A histidine at the end of an exposed target strand lies against both a strand and the helix of the starting binder. The target is an ImmA/IrrE family metallo-endopeptidase from Eubacteriales, and the 66-residue minibinder pairs with that exposed strand through backbone hydrogen bonds. Every structure and binding outcome here is computed, and nothing is measured.

Target sequence: MKKTNIEGMVYMRLILERKKEIEQKAEKFRQGMDNEIIDTIILARAKGFEVSSATFHEENVDGGIIIRKENDTIIKEILFEDSLDDYQQRFIVAHELGHFALHYDENRINKKTAFLHVDFHKDKSEEEQEADYFATCILMPAEHFKNVYEGLFKRIGDPEMIISMLSQIFRVPLLVAKRRISEVYNR

Starting binder: MSAGGNKHVVVVPRPDPDDPSRTVPEAFLVDDDGDPHPKAFEHDPTDEELERARAEARRVYRERNR

Structure prediction before any mutation:
Amino acid sequence: MKKTNIEGMVYMRLILERKKEIEQKAEKFRQGMDNEIIDTIILARAKGFEVSSATFHEENVDGGIIIRKENDTIIKEILFEDSLDDYQQRFIVAHELGHFALHYDENRINKKTAFLHVDFHKDKSEEEQEADYFATCILMPAEHFKNVYEGLFKRIGDPEMIISMLSQIFRVPLLVAKRRISEVYNR
Amino acid sequence: MSAGGNKHVVVVPRPDPDDPSRTVPEAFLVDDDGDPHPKAFEHDPTDEELERARAEARRVYRERNR
């Protein structure tokens, strides 16, 4: 039996208009690499980020983004938990790039020492849902994902096998690949 | 090209500036020596908050790098 999660219902309510906007920003962010399996560390570095591993002392926190001003230079860093597997790290780096693309405001640095985002919340806020959606759009562009899925669907009858193959092809965690199937067709 | 696990993100609770009866989490980036990274804070930390962050980073470092 599953209890209704009010916070989950709120996060499921990213409206279609906002999803389209995020997808467009992700497409622009990829610089026209729609049919390639993107290397998120290379993408982050192309945007001026240092990418490194870190030890996160909170059990449910796996990544963070820090943008700070040092003298007259902006320093940009993405951190990910070193103990995670490769697919998880790829998703987390893309997620943090989402915060840069969607939630960063240069004026924030002028008022504070840094823009710092580390997800402490057990439940996903709207900003976290947006960064997750950005990450899925970066890693699994809709037309590329549809084409691969449809090719697999014609040959494979087992839905769990299809999900497993999508996860391996796009190099994303299983749940992320599974969620993308409904996203590209039901929206 | 990763530098390895030489950085620590430590969370220390601090009083909420809008409601001092509540706390909010504050994330600290510290190195293996326990020194806080300059200007990696959203709010200016107190000396107590910095000392707690250093203590946590040293504890975890000892556990992982014995």
């Amino acid at each position: 039996m599953k209890k209704t999660n009010i916070e989950g219902m709120v996060y499921m309510r990213l409206i279609l208009e906002r999803k389209k906007e995020i997808e467009q920003k992700a497409e622009k962010f990829r610089q026209g690499m729609d049919n390639e399996i993107i290397d998120t560390i290379i993408l982050a570095r192309a945007k001026g980020f240092e990418v490194s591993s870190a030890t996160f002392h909170e059990e449910n926190v796996d990544g963070g983004i820090i943008i700070r001003k040092e003298n007259d230079t902006i320093i940009k860093e993405i951190l990910f938990e070193d103990s995670l597997d490769d697919y998880q790290q790829r998703f987390i780096v893309a997620h943090e790039l989402g915060h840069f693309a969607l939630h960063y405001d240069e004026n924030r640095i002028n008022k504070k020492t840094a823009f710092l985002h580390v997800d402490f919340h057990k439940d996903k806020s709207e900003e976290e849902q947006e960064a997750d959606y950005f990450a899925t759009c970066i890693l699994m562009p809709a037309e590329h994902f549809k084409n691969v899925y449809e090719g697999l669907f014609k040959r494979i009858g087992d839905p769990e096998m299809i999900i497993s193959m999508l996860s391996q092809i796009f190099r994303v965690p299983l749940l992320v690949a599974k969620r993308r199937i409904s996203e590209v067709y039901n929206r | 090209m990763s530098a390895g696990g030489n950085k620590h993100v430590v969370v220390v609770p601090r009083p909420d500036p809008d409601d001092p009866s509540r706390t909010v989490p504050e994330a600290f980036l510290v190195d293996d020596d326990g020194d806080p990274h300059p200007k990696a804070f959203e709010h200016d930390p107190t000396d107590e908050e910095l000392e707690r962050a250093r203590a946590e980073a040293r504890r975890v470092y000892r556990e992982r790098n014995r």

Each step edits the incumbent, the best binder so far. Target residues are marked as such; all others are the binder's.

## Step 1: H8->N

H8, on the first strand, only grazes target T55 and H57. The H8->N variant is predicted to bind more avidly than the start and becomes the incumbent. N8 hydrogen-bonds to target H57, and N6 engages target S53 and A54, although K7 loses its salt bridge to target E77. The smaller amide probably lets the strands settle together.

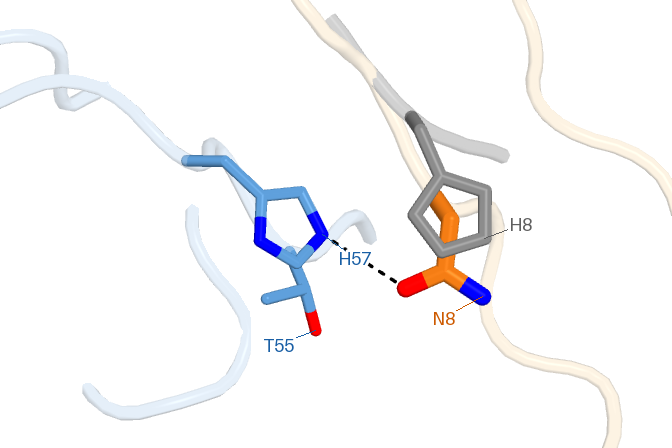
H8->N beside target T55 and H57, with the old side chain gray, the new one orange and target residues blue. The close-ups each come from a single predicted structure, whose polar contacts are dashed; the text goes by what most predictions agree on, which may be fewer bonds.

## Step 2: A40->E

A40, on the third strand, brushes target I66 and L116. Edited by A40->E, the binder is expected to bind far less strongly. It cannot be placed reliably, perhaps because a longer, charged side chain fits poorly beside these hydrophobic residues.

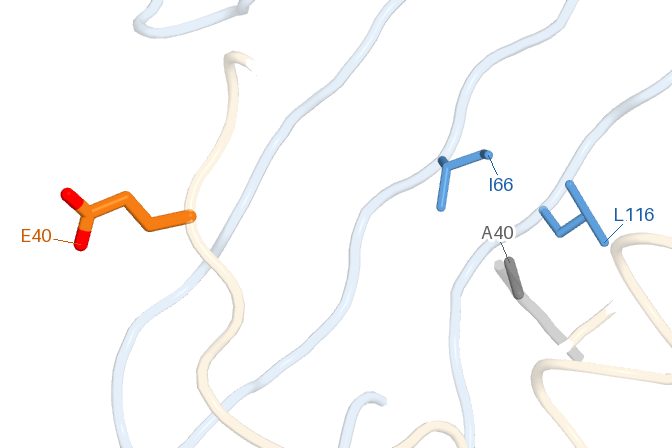
A40->E overlaid on the earlier pose, with target I66 and L116.

## Step 3: M1->R, K7->L, V60->W

M1 has no lasting contact, and V60, on the helix, grazes target H57. K7 rests on target S52 and A54 and pairs with the backbone of target S53 and T55. Introducing these edits sharply lowers predicted affinity. No dependable complex emerges, and the loss cannot be assigned to one edit.

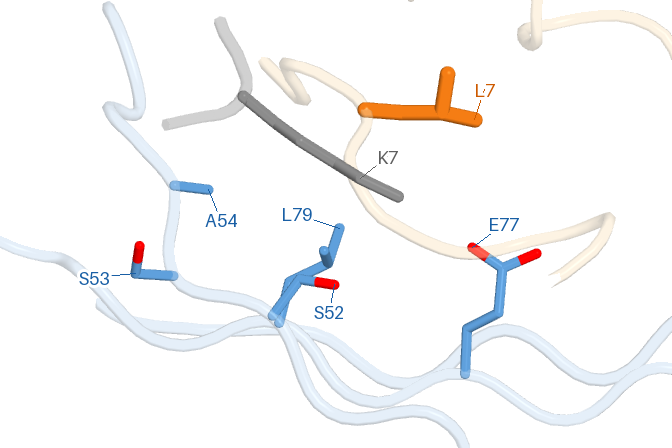
K7->L overlaid on the earlier pose, with target S52, S53, A54, E77 and L79.

## Step 4: G5->R, P25->Q, K39->R

G5, in the N-terminal loop, has no regular partner, while second-strand P25 lies against target L116 and F120. K39 touches target I66 and salt-bridges target E77, near the like charge of target R68. The variant is modelled as a much stronger binder, and all three edits carry forward.

R5 skims target S52 and S53, Q25 retains target L116, and R39 keeps the salt bridge while leaning on target R68. M1, S2 and A27 gain contacts with target I42, R45 and L116, respectively. Arginine stacking and a less floppy loop could both help, though neither is isolated.

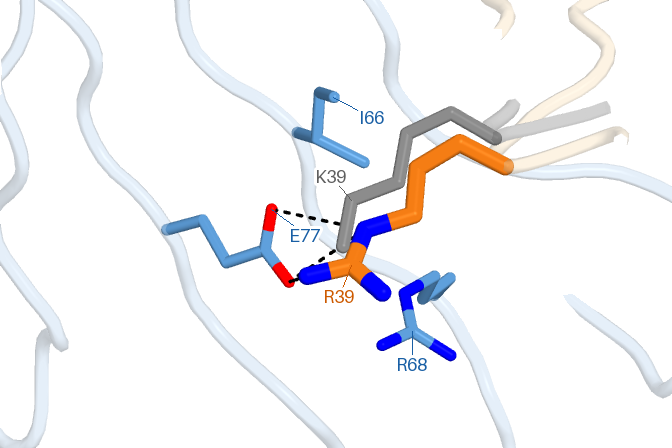
K39->R with target I66, R68 and E77.

## Step 5: R39->Y, E42->V

R39 contacts target R68 and E77, while loop residue E42 skims target T113, A114 and L116. Against the incumbent, predicted binding is a tie, so the edits are not kept. Y39 meets target I66 and hydrogen-bonds to target E77; V42 gains packing against target L116 as A27 loses it. These exchanges may simply cancel.

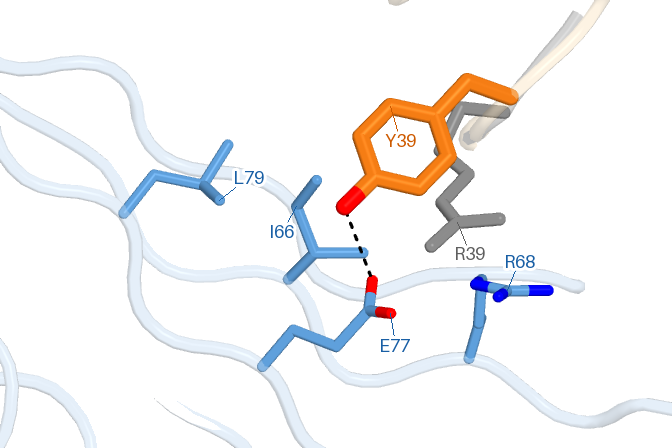
R39->Y with target I66, R68, E77 and L79.

## Step 6: K7->F

K7 lies against target S52, its backbone paired with target S53 and T55. So, K7->F versus the incumbent: the variant is computed to bind far more weakly. With no trustworthy placement, there are no contacts to explain why.

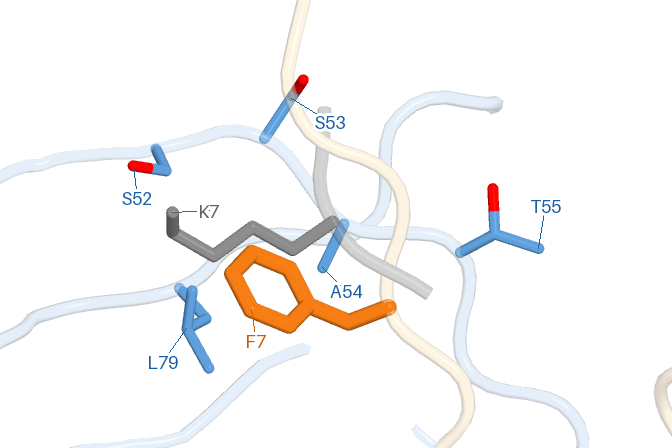
K7->F overlaid on the earlier pose, with target S52 to T55 and L79.

## Step 7: G4->D, N6->H, H43->N

G4 bonds to the backbone of target V51, N6 hydrogen-bonds to target S53, A54 and T55, and H43 grazes target T113. The variant is predicted to bind less avidly than the incumbent. H6 preserves the bonds to target S53 and T55, and N43 stays peripheral. D4 salt-bridges target R45 but approaches target E50, so repulsion may contribute.

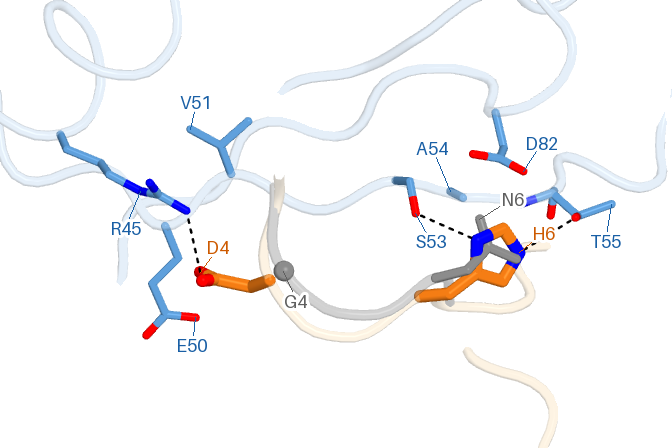
N6->H and G4->D with target R45, E50, V51, S53, T55 and D82.

## Step 8: G4->H, V10->Y

G4 pairs with target V51, and first-strand V10 sits against target H57. With these edits, the binder is expected to bind much less strongly. Its position becomes uncertain; either larger side chain might crowd the paired backbones.

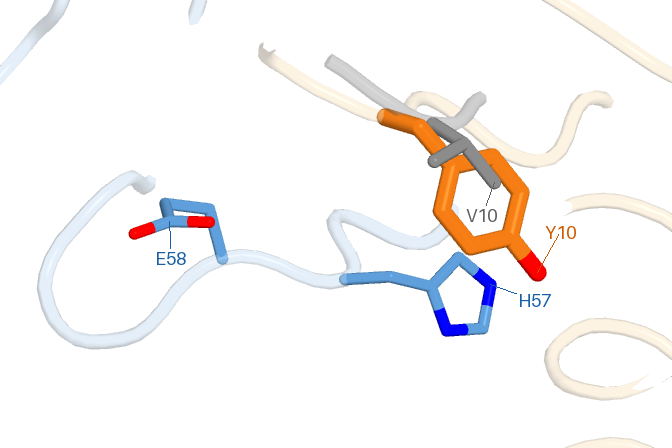
V10->Y with target H57 and E58.

## Step 9: A40->I

A40 now nestles against target I66. Introducing A40->I greatly lowers modelled affinity. I40 only brushes target A114, while V11, Q25 and R39 lose contacts with target E58, L116 and R68, respectively. Since glutamate also fares badly here, size is a likelier problem than charge alone.

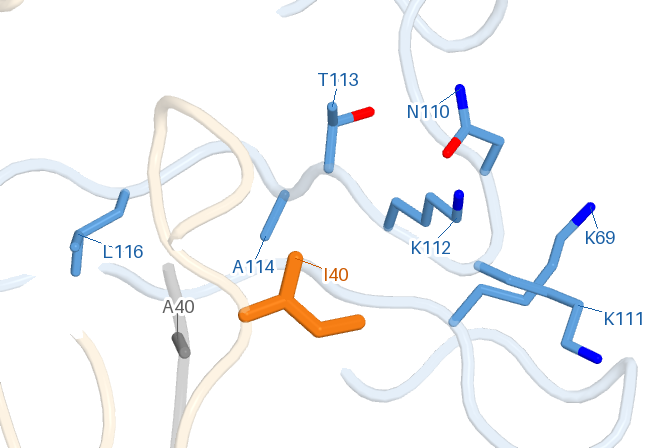
A40->I with target K69, N110 to A114 and L116.

## Step 10: N6->H, P13->E

N6 contacts target S53, A54, T55 and D82, while P13, farther along the strand, has no steady partner. This variant is a stronger predicted binder and becomes the incumbent.

H6 adds packing against target T55, and E13 lies against target F120 and salt-bridges target K122. V11 and Q25 gain target F120 and V118, respectively, though M1 leaves target I42. The new charge pair plausibly anchors the strand's far end, but H6 may contribute too.

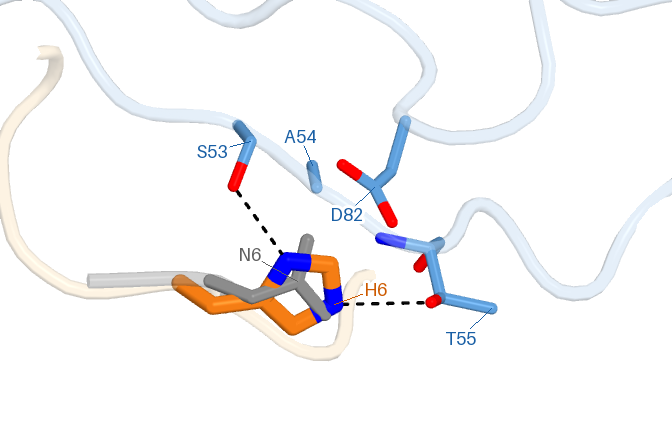
N6->H with target S53, A54, T55 and D82.

## Step 11: V60->F

V60 rests on target H57. For V60->F against the incumbent, the predicted advantage goes to the incumbent. F60 meets target E58 instead, suggesting that the ring is too large for valine's place beside the histidine.

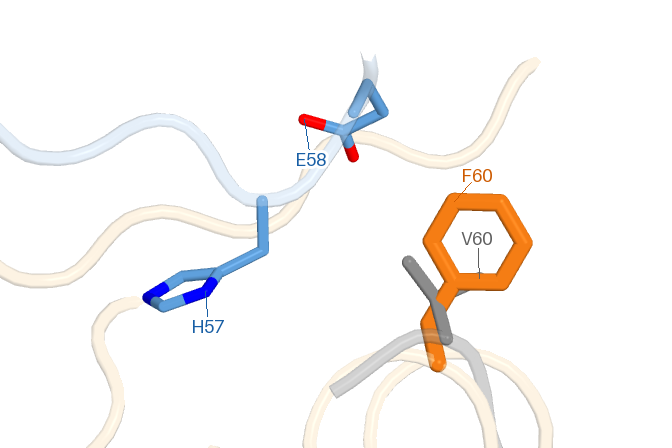
V60->F with target H57 and E58.

## Step 12: A27->V, R39->L, N65->I

Second-strand A27 touches target L116, R39 salt-bridges target E77, and N65, near the C-terminus, hydrogen-bonds to target H57. Set against the incumbent, the variant is computed to bind more weakly. V27 and L39 both reach target I66, but positions 39 and 65 lose their polar bonds. Those losses may outweigh the packing, even though K7 picks up target E77.

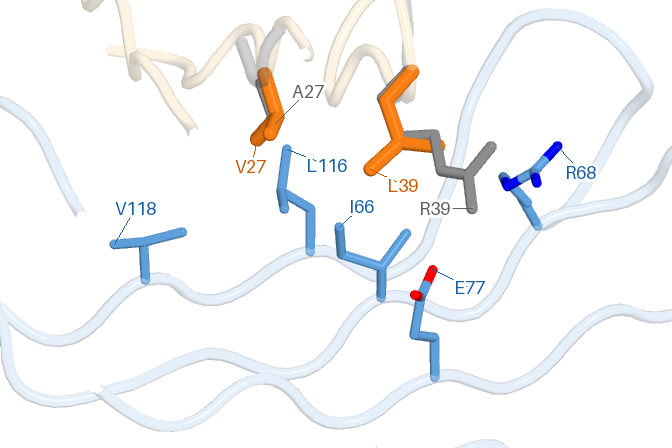
R39->L and A27->V with target I66, R68, E77, L116 and V118.

## Step 13: K7->F, A27->L

K7 now lies against target S52 and L79, and A27 against target L116. The variant is predicted to bind more avidly, and both edits are kept.

F7 retains lysine's contacts, L27 spans target I66 and L116, and R5 gains a backbone bond to target S53. Both new side chains seem suited to this hydrophobic patch. Because K7->F alone fares badly in step 6, its acceptance probably depends on L27, on the edits from step 10, or on both.

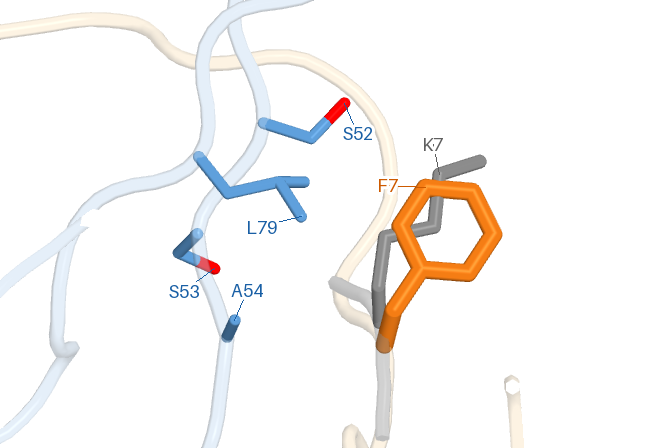
K7->F with target S52, S53, A54 and L79.

## Step 14: R5->G, H6->Q

R5 pairs with the backbone of target S53; H6 hydrogen-bonds to target S53 and T55 and touches target A54 and D82. Edited this way, the binder is expected to bind far less strongly. No reliable arrangement appears. Glycine may loosen the loop, and glutamine may not replace the ring's packing.

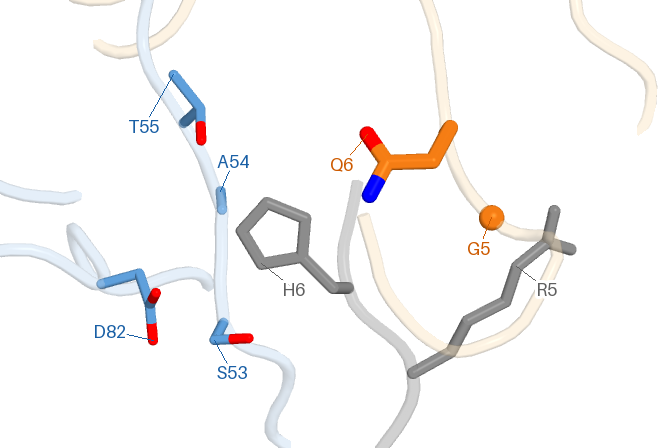
H6->Q and R5->G overlaid on the earlier pose, with target S53, A54, T55 and D82.

## Step 15: F7->K, E42->V

F7 covers target S52 and L79, and E42 skims target T113, A114 and L116. Introducing the pair lowers predicted affinity steeply. K7 keeps the same partners and V42 meets target L116, but R5 loses its backbone bond to target S53. These modest changes hardly explain the drop. E42->V is part of the tie in step 5, which hints, without proof, that F7 now matters.

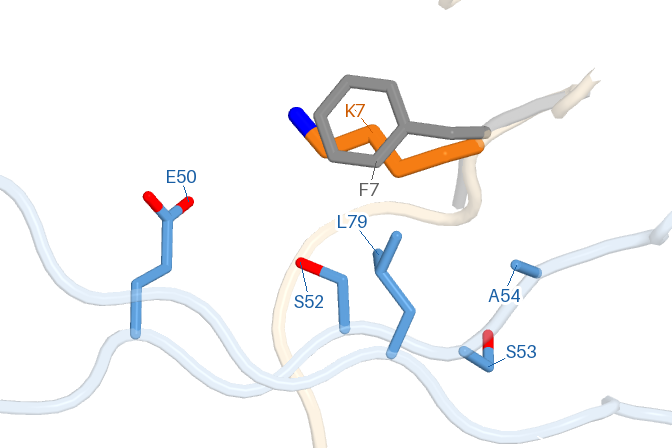
F7->K with target E50, S52, S53, A54 and L79.

## Step 16: N8->D, V12->A, L27->I

N8 hydrogen-bonds to target H57, V12 grazes target E58, and L27 bridges target I66 and L116. The variant is modelled as a far weaker binder than the incumbent. Its placement is unresolved; losing the amide at 8 or adding beta-branching at 27 are possible causes.

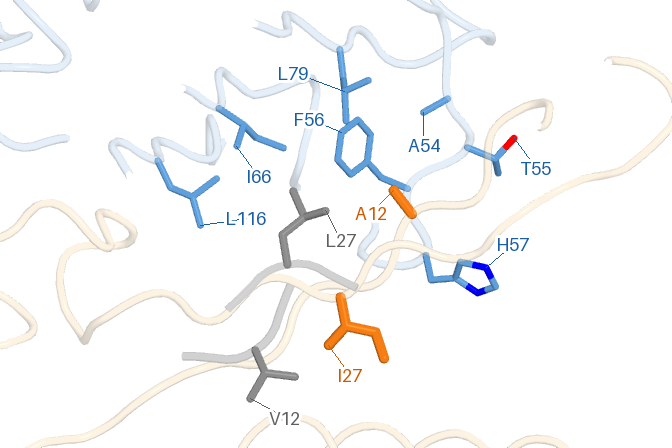
L27->I and V12->A with target A54 to H57, I66, L79 and L116.

## Step 17: G4->D, E42->V

G4 holds the backbone of target V51, while E42 lies loosely by target T113, A114 and L116. In predicted binding, the incumbent has a large advantage. The variant finds no convincing fit. Every variant replacing G4 loses, suggesting a need for glycine's size or flexibility, though each carries other edits.

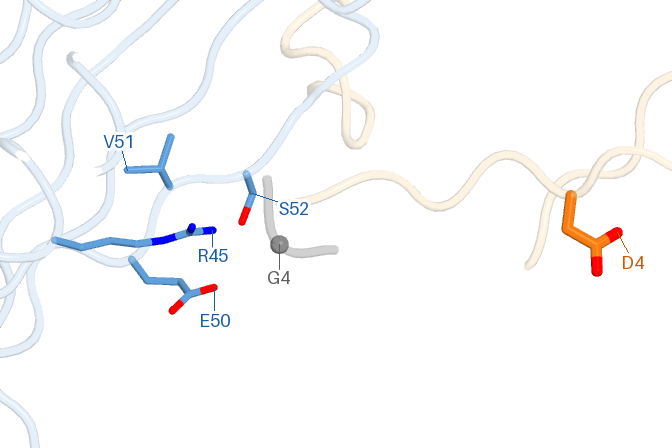
G4->D overlaid on the earlier pose, with target R45, E50, V51 and S52.

## Step 18: R5->V, D44->F

R5 bonds to the backbone of target S53, and loop residue D44 leans on target K112. So, this pair versus the incumbent: the variant is computed to bind much more weakly. The complex is too uncertain to read, but valine could distort the pairing, or phenylalanine could remove a useful charge beside the lysine.

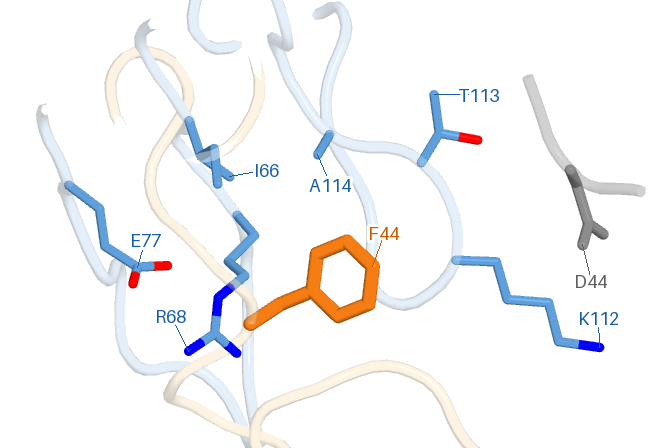
D44->F overlaid on the earlier pose, with target I66, R68, E77 and K112 to A114.

## What the target wants

The best design comes from step 13 and is predicted to bind far better than the start, with a confidently modelled interface. It carries G5->R, N6->H, K7->F, H8->N, P13->E, P25->Q, A27->L and K39->R.

Final binder: MSAGRHFNVVVVERPDPDDPSRTVQELFLVDDDGDPHPRAFEHDPTDEELERARAEARRVYRERNR

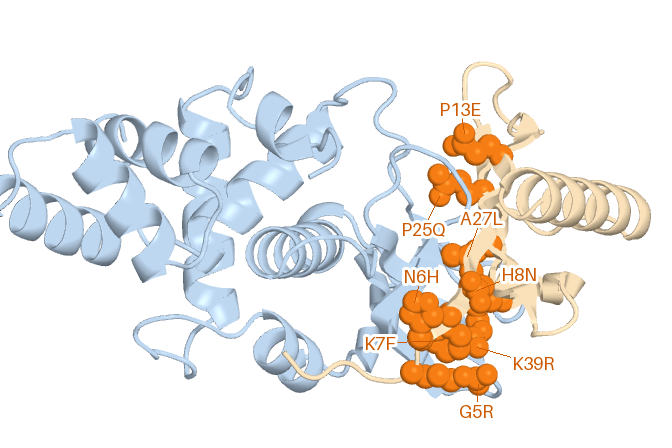
The final complex, with the target pale blue, the binder pale orange and side chains that differ from the start as orange spheres.

The predictions favor backbone pairing from binder positions 4 to 11 along target V51 to E58. Here they prefer glycine at 4, arginine at 5, and hydrogen-bonding side chains at 6 and 8. Target H57 is enclosed by N8, V10, V60, Y61, R64 and N65.

Beside this pairing, they favor hydrophobic cover: F7 on target L79 in the company of L27 on target I66 and L116, and V11 on target V118 and F120. Q25 adds packing and a bond to the backbone of target V118. Complementary charges complete the site, with E13, R39 and R64 facing target K122, E77 and E59, although a variant with hydrogen-bonding tyrosine at 39 ties.

The predictions argue against enlarging A40 or putting a large aromatic at 60. More tentatively, since the edits come in groups, they disfavor replacing G4 or R5, enlarging V10, and removing the polar bonds at 39 and 65.